Designing a minibinder against an Enhydrobacter response regulator

The binder covers a surface built around one helix of its target, a response regulator from Enhydrobacter sp. That helix displays aromatic and aliphatic side chains, with acidic residues along and beside it. The binder is a helical protein of 90 residues. Every verdict on binding here rests on computation, as does every structure, and none comes from experiment.

Target sequence: MASFNNPKAGQDPGRLDGLNILVAEDDFVIAEYVRTVIEWAGGSAIGPAAMVANARTLAMTEPLDGAVLDIQLRDGDAVPIMDLLDSRGVPFVVLTGHAHTVLPNRFHHAPYLAKPFEEAELIRRLAEALEYGRAPLPAWRHMTSRARGNC

Starting binder sequence: DERRRRRRAYREIKRIIIKFMLHIYEHSPELRRPVVDISQSMRRRRDPDGNVEVLIEIFRELVREVAELGDPEAIEVFERVVDEVERVLQ

Here is the predicted structure of the unmutated complex.
Amino acid sequence: MASFNNPKAGQDPGRLDGLNILVAEDDFVIAEYVRTVIEWAGGSAIGPAAMVANARTLAMTEPLDGAVLDIQLRDGDAVPIMDLLDSRGVPFVVLTGHAHTVLPNRFHHAPYLAKPFEEAELIRRLAEALEYGRAPLPAWRHMTSRARGNC
Amino acid sequence: DERRRRRRAYREIKRIIIKFMLHIYEHSPELRRPVVDISQSMRRRRDPDGNVEVLIEIFRELVREVAELGDPEAIEVFERVVDEVERVLQ
Repeated sequence: MASFNNPKAGQDPGRLDGLNILVAEDDFVIAEYVRTVIEWAGGSAIGPAAMVANARTLAMTEPLDGAVLDIQLRDGDAVPIMDLLDSRGVPFVVLTGHAHTVLPNRFHHAPYLAKPFEEAELIRRLAEALEYGRAPLPAWRHMTSRARGNC
Repeated sequence: DERRRRRRAYREIKRIIIKFMLHIYEHSPELRRPVVDISQSMRRRRDPDGNVEVLIEIFRELVREVAELGDPEAIEVFERVVDEVERVLQ
């Protein structure tokens, strides 16, 4: 068996090579940990943003391949960011912790990651999200709905 | 090349250190504020050119805080972290 075909999750630096990953997390230590793991895996962390307002701006303006989002941020929940990312076809992982915010069913497709988490699990959940983020129905639905007729 | 390898080593050492910081942050309530302060210092002193000495200096600050608390579990985790960092520096 080729060792290349048997990757050890989180022990495969470069798994995120060239990817831009938005980080929305209001806990500074956790945000820096997530940034460090993304960079170690070859990616670029956009943010981290502690505020919904800042994360929305980044989600509108930056070339993003994925995102890691806490459910609760300093100024509100992350649902508006999730909706924006879905509209752009950007997959995301949801961080869960002590907050018990119930997310709408439309976000149950996103992998969830409980705090505390290991770096390997973060990378694995991001990889799962990247595989699901291109689901044709959500992306084509936004494009074909013409609900954006005014856009 | 050597610059690319230096940056990769820097990132690996940073990963090791911040993983230890997160562990301490989650398991030692008395060290939460010191870990926040050290993490902020690490962000402020970020070196895109891969200056490992800055990371080692930050790590020594964390070690001092852990040693002052005297938590044997944290000290044991620290000793493993030192071994990992030294291996990367070789």

At the start, the binder's first helix lies against target Tyr33, Thr36 and Trp40, and its second against target Phe28 and Val29. Each step alters the current lead, the best design so far, and is judged against it.

Step 1 changes binder glutamate 12 to serine, tyrosine 25 to phenylalanine and serine 39 to valine. Glu12 hydrogen-bonds to target Trp40, Tyr25 hydrogen-bonds to target Asp27 and rests on Val29, and Ser39 touches target Phe28. The result is a predicted loss, with no reliable placement of the binder. Removing polar partners may matter, but the changes cannot be separated.

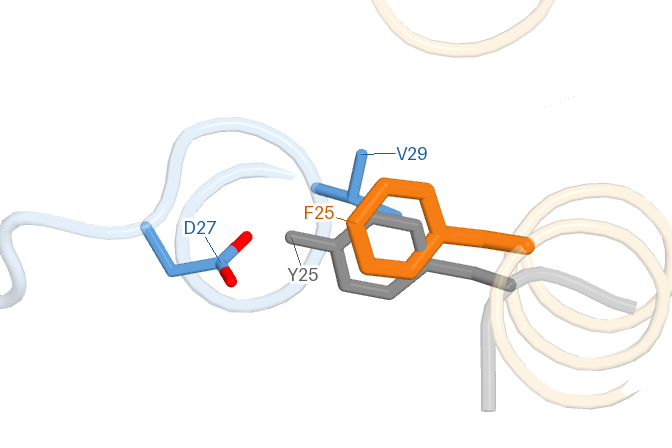
Binder tyrosine 25 to phenylalanine near target Asp27 and Val29, with the old side chain in gray, the new in orange and target residues in blue. Dashes in these pictures mark polar contacts in a single prediction; some don't hold up in repeat predictions, and the text doesn't count them.

Step 2 takes binder glutamate 12 to lysine, lysine 19 to alanine and serine 39 to glutamate. The original residues meet target Trp40, Glu119 and Phe28, respectively. By the model, this variant is much less likely to bind, and its position is uncertain. Losing a lysine and adding a glutamate could both suit an acidic surface poorly, though neither is tested alone.

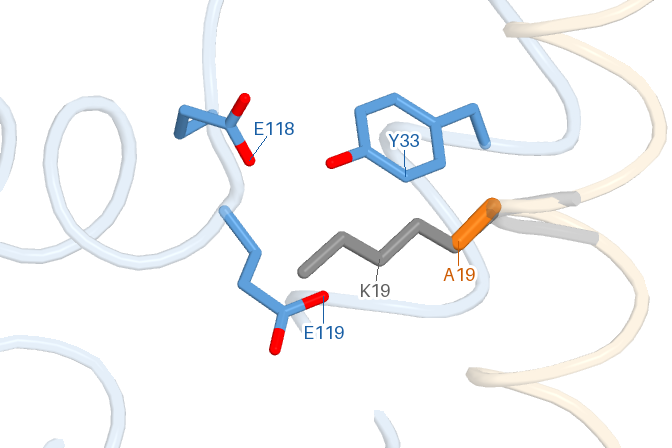
Binder lysine 19 to alanine, laid onto the earlier design's pose, with target Tyr33, Glu118 and Glu119.

Step 3 changes binder arginine 32 to lysine, at a second-helix position without lasting target contact. Predicted binding is essentially unchanged. The lysine also stays clear of the target and keeps the positive charge.

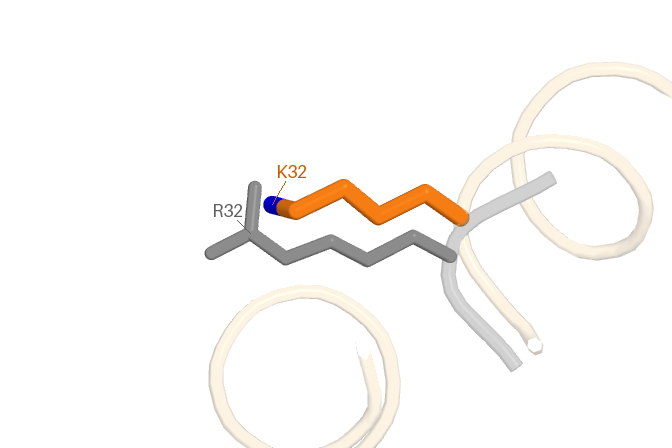
Binder arginine 32 to lysine, with no target residue close enough to draw.

Step 4 changes only binder glutamate 12 to valine, replacing the hydrogen-bond partner of target Trp40. It underperforms badly in silico and yields no dependable pose. Valine lacks the acidic group, and its branched side chain is less suited to a helix, so either property could be responsible.

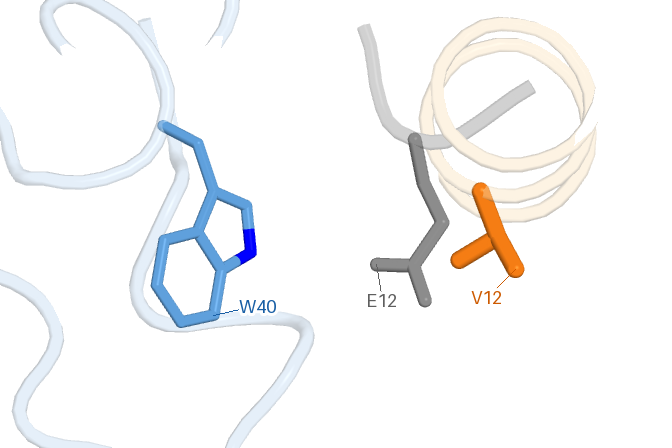
Binder glutamate 12 to valine beside target Trp40.

Step 5 combines binder arginine 15 to methionine, tyrosine 25 to phenylalanine and glutamine 40 to methionine. Arg15 lies against target Trp40 and forms a salt bridge with Glu119, Tyr25 bonds to target Asp27, and Gln40 touches target Phe28. A large predicted loss follows, and the model cannot place the binder with confidence. The missing tyrosine hydroxyl, shared with step 1, is one suspect.

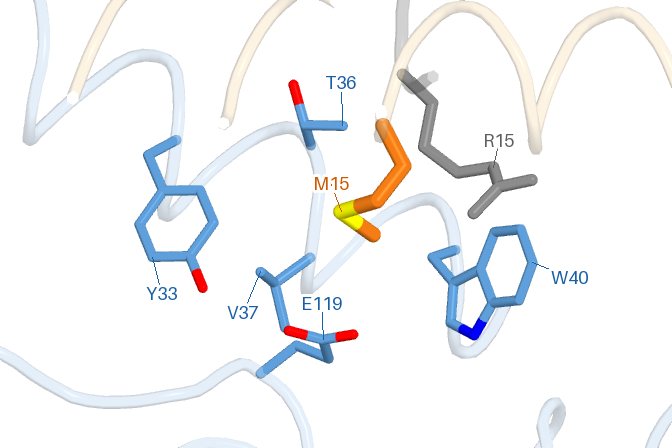
Binder arginine 15 to methionine among target Tyr33, Thr36, Val37, Trp40 and Glu119.

Step 6 changes binder glutamine 40 to lysine, where the glutamine sits against target Phe28. This is a better predicted binder and becomes the current lead. The lysine touches the same ring, so the contacts do not explain the gain. Extra positive charge near an acidic surface may help.

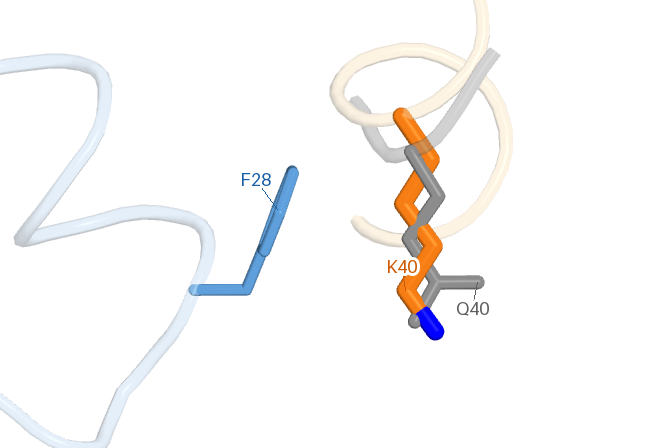
Binder glutamine 40 to lysine beside target Phe28.

Step 7 changes binder leucine 22 to tyrosine, at a first-helix position that leans on target Tyr33. The predicted gain is large, and the tyrosine is carried forward. It keeps the Tyr33 contact and reaches target Ile30, Pro116 and Phe117, while binder Lys19 also comes to lie on Tyr33. The larger ring probably fills a hydrophobic space between the target's helix and the neighboring loop. Some contacts lapse, including the hydrogen bond from binder Glu12 to target Trp40, so that bond appears dispensable here.

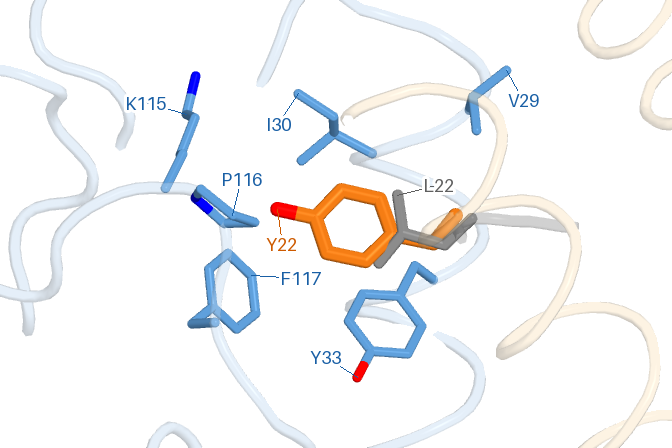
Binder leucine 22 to tyrosine among target Val29, Ile30, Tyr33, Lys115, Pro116 and Phe117.

Step 8 changes binder tyrosine 25 to leucine. In the current lead, this tyrosine hydrogen-bonds to target Asp27 and lies against Asp27, Val29 and Ile30. The variant is a far poorer predicted binder. Leucine retains only Val29, and the pose shifts. New salt bridges, from binder Lys19 to target Glu118 and binder Arg32 to target Asp27, do not compensate. The site seems to need the tyrosine's reach and hydroxyl, which would also fit the losses in both phenylalanine variants.

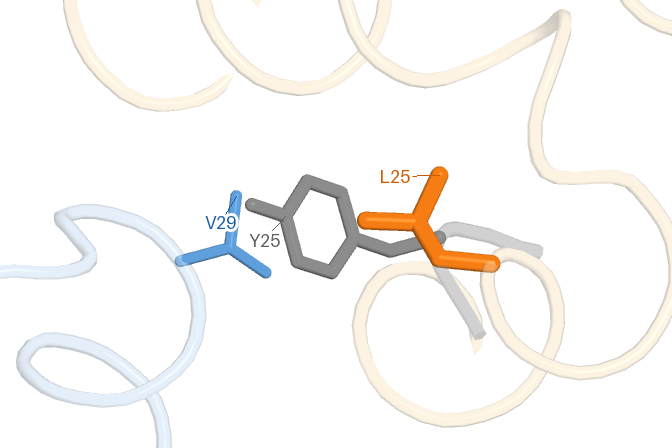
Binder tyrosine 25 to leucine near target Val29, with the old binder laid onto the new pose.

Step 9 changes binder arginine 15 to leucine, serine 39 to leucine and arginine 43 to lysine. Arg15 touches target Thr36 and Trp40 and pairs with Glu119, Ser39 touches target Phe28, and Arg43 touches Phe28 and pairs with target Glu32. The variant outperforms the current lead in silico and replaces it. Leu15 gives up the salt bridge but adds target Pro7 and Val37, Leu39 spreads over target Phe28, Val29 and Glu32, and Lys43 keeps the Glu32 salt bridge. Binder Ile16 and Lys19 also meet target Pro7. Broader nonpolar packing is a plausible cause, although the credit belongs to the set.

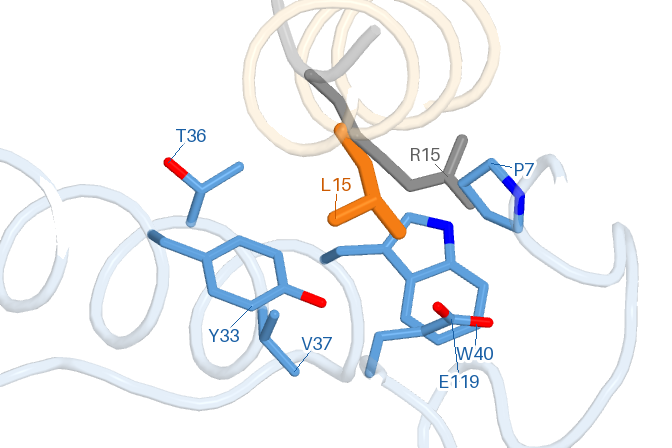
Binder arginine 15 to leucine among target Pro7, Tyr33, Thr36, Val37, Trp40 and Glu119.

Step 10 takes binder lysine 19 to histidine, phenylalanine 20 to leucine and glutamate 73 to valine. Lys19 now forms salt bridges with target Glu118 and Glu119, bonds to the Asn5 backbone and touches Pro7 and Tyr33. Phe20 rests on target Phe4, and Glu73, in the fourth helix, bonds to the backbone of target Met1. The model rates this design less likely to bind. His19 makes only a hydrogen bond to target Glu118, and the other new residues have no stable contact. Shorter and largely uncharged, histidine may be a weak substitute between the glutamates, but the loosened hold on the target's N-terminal segment could also matter.

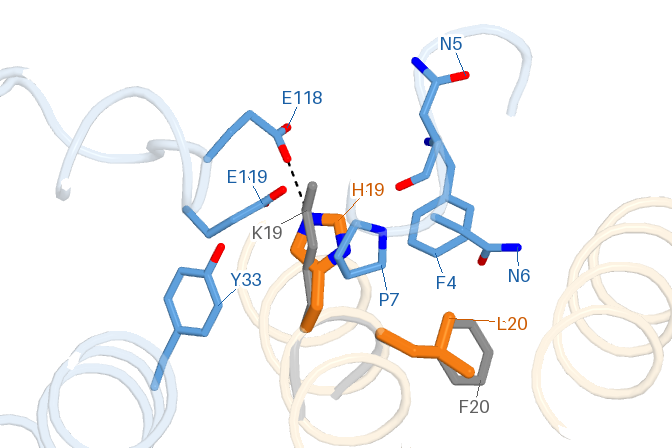
Binder lysine 19 to histidine and phenylalanine 20 to leucine, with target Phe4, Asn5, Asn6, Pro7, Tyr33, Glu118 and Glu119.

Step 11 changes binder glutamate 12 to aspartate, where the glutamate now touches target Ala9. The prediction holds level, and the current lead stays. Aspartate hydrogen-bonds to target Trp40 with no evident benefit. Set beside the losses involving serine, lysine and valine, this suggests that an acidic side chain matters more than that particular bond.

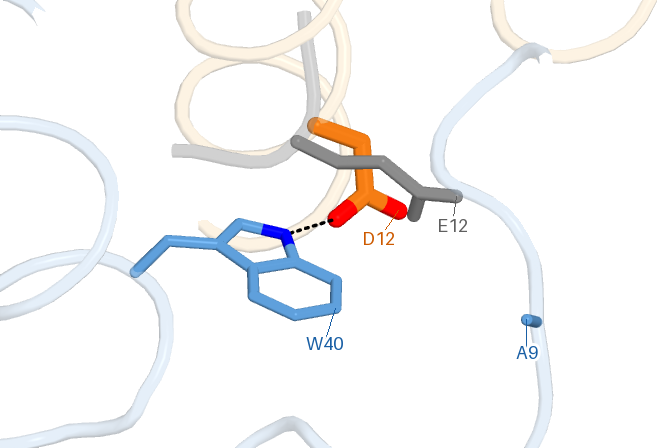
Binder glutamate 12 to aspartate near target Ala9 and Trp40.

Step 12 revisits binder arginine 32 to lysine, with the arginine now grazing target Asp27. It makes no appreciable difference in silico. The lysine has no lasting contact, and binder Lys19 no longer rests against target Glu118. Position 32 appears peripheral.

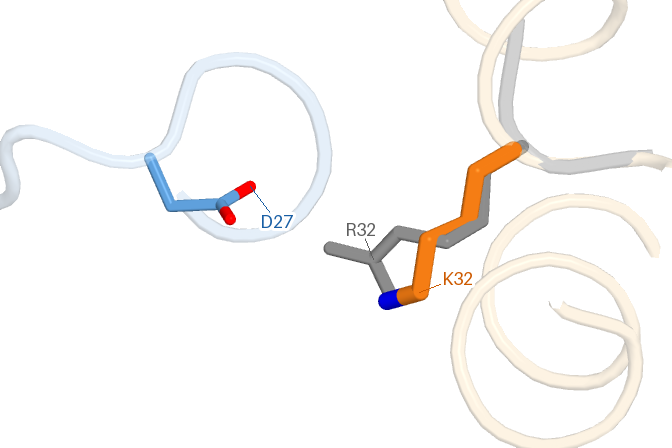
Binder arginine 32 to lysine near target Asp27.

Step 13 changes binder tyrosine 22 to glutamate, tyrosine 25 to methionine and arginine 80 to methionine. Tyr22 sits against target Ile30, Tyr33 and Pro116, Tyr25 bonds to target Asp27, and Arg80 bonds to the backbone of target Phe4, with its own backbone bonding to Asn6. The predicted loss is large, and no trustworthy pose emerges. Putting a charge in a hydrophobic site while removing the partner of Asp27 is a likely explanation, though the individual costs are unknown.

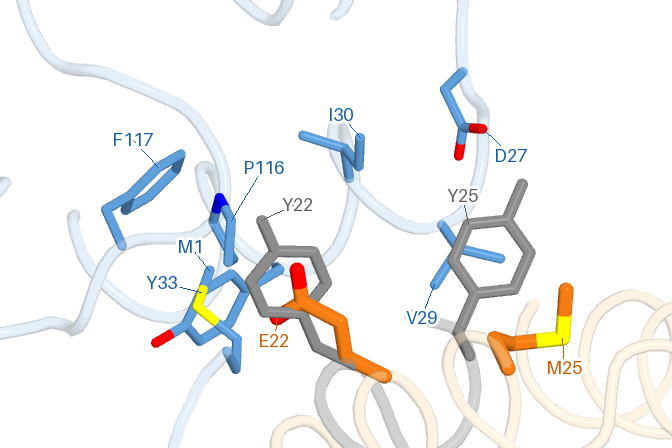
Binder tyrosine 22 to glutamate and tyrosine 25 to methionine, with target Met1, Asp27, Val29, Ile30, Tyr33, Pro116 and Phe117.

Step 14 combines binder phenylalanine 20 to alanine, leucine 39 to asparagine and glutamate 84 to asparagine. Phe20 touches target Phe4, Leu39 covers target Phe28, Val29 and Glu32, and Glu84 touches target Asn6. By the model, binding is about as likely as before, so the changes are not kept. Ala20 loses its contact, Asn39 keeps target Phe28 and Glu32, and Asn84 meets target Met1. Binder Leu15 loses target Pro7 and Val37, while Glu12 regains its bond to target Trp40. Unless opposing effects cancel, neither Phe20 nor Leu39 is essential.

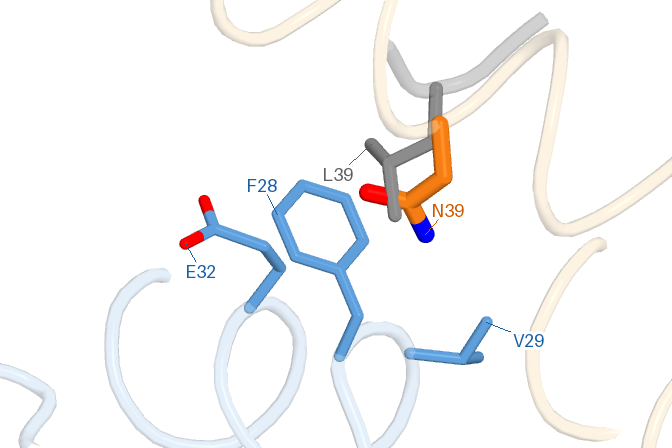
Binder leucine 39 to asparagine beside target Phe28, Val29 and Glu32.

Step 15 changes binder isoleucine 18 to valine, trimming a side chain that lies on target Tyr33 and Thr36. The variant is an equally good predicted binder and is not adopted. Valine reaches both residues, so the extra carbon seems unnecessary.

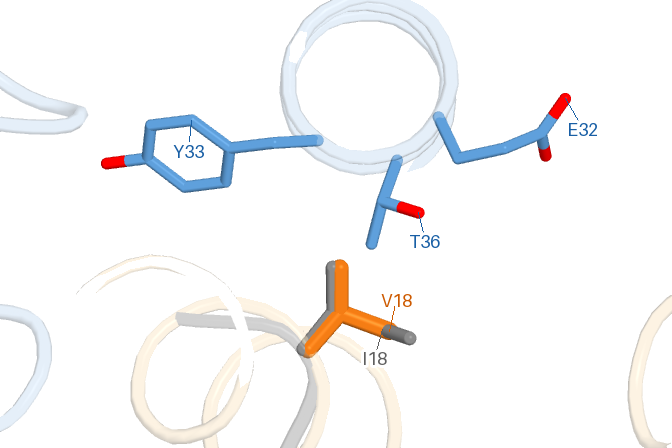
Binder isoleucine 18 to valine near target Glu32, Tyr33 and Thr36.

Step 16 changes binder alanine 9 to lysine, at a first-helix position with no persistent target contact. There is neither a predicted gain nor a loss, and the current lead stands. The lysine finds no partner, suggesting that added positive charge does little this far from the target.

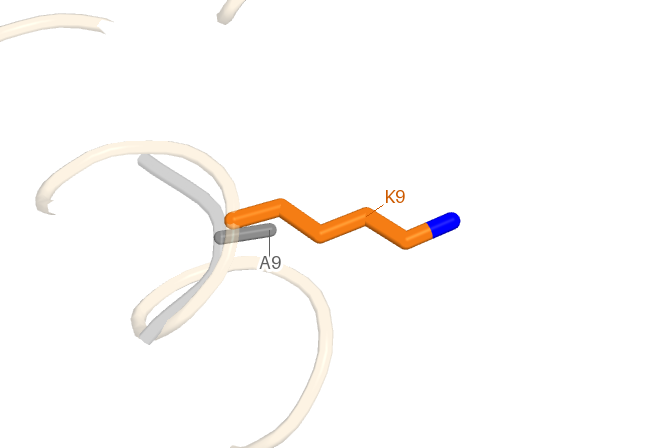
Binder alanine 9 to lysine, with no target residue near enough to draw.

The best design overall comes from step 9. It carries arginine 15 to leucine, leucine 22 to tyrosine, serine 39 to leucine, glutamine 40 to lysine and arginine 43 to lysine. It is a far better predicted binder than the start, with a confidently modelled interface.

Final binder sequence: DERRRRRRAYREIKLIIIKFMYHIYEHSPELRRPVVDILKSMKRRRDPDGNVEVLIEIFRELVREVAELGDPEAIEVFERVVDEVERVLQ

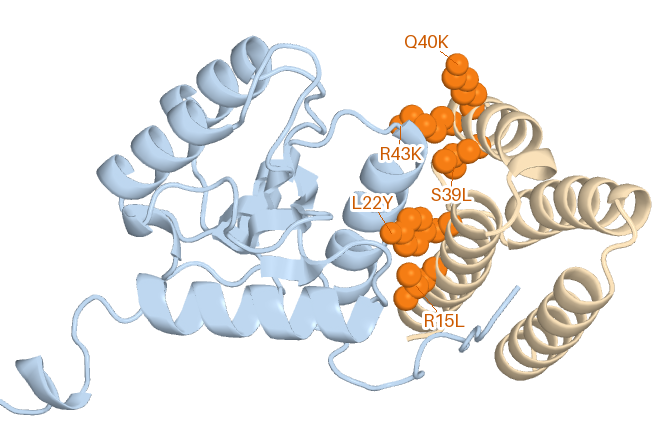
The whole final complex, with the target in pale blue, the binder in pale orange and side chains that differ from the start as orange spheres.

For this target, the predictions most clearly favor two binder tyrosines: Tyr22 against target Ile30, Tyr33 and Pro116, and Tyr25 hydrogen-bonded to target Asp27. They also favor an acidic residue at binder position 12 and lysine at 40, beside target Phe28. Support from combined changes points to leucine at binder position 15 near target Val37 and Trp40, lysine at 19 between target Glu118 and Glu119, and a positive side chain at 43 facing target Glu32. Binder positions 9, 18 and 32, and probably 20 and 39, tolerate the substitutions seen in the level results. The changes to avoid are those found in the predicted losses, above all replacing Tyr25 or putting valine at position 12, and probably placing an acid at 22 or removing the charge at 19.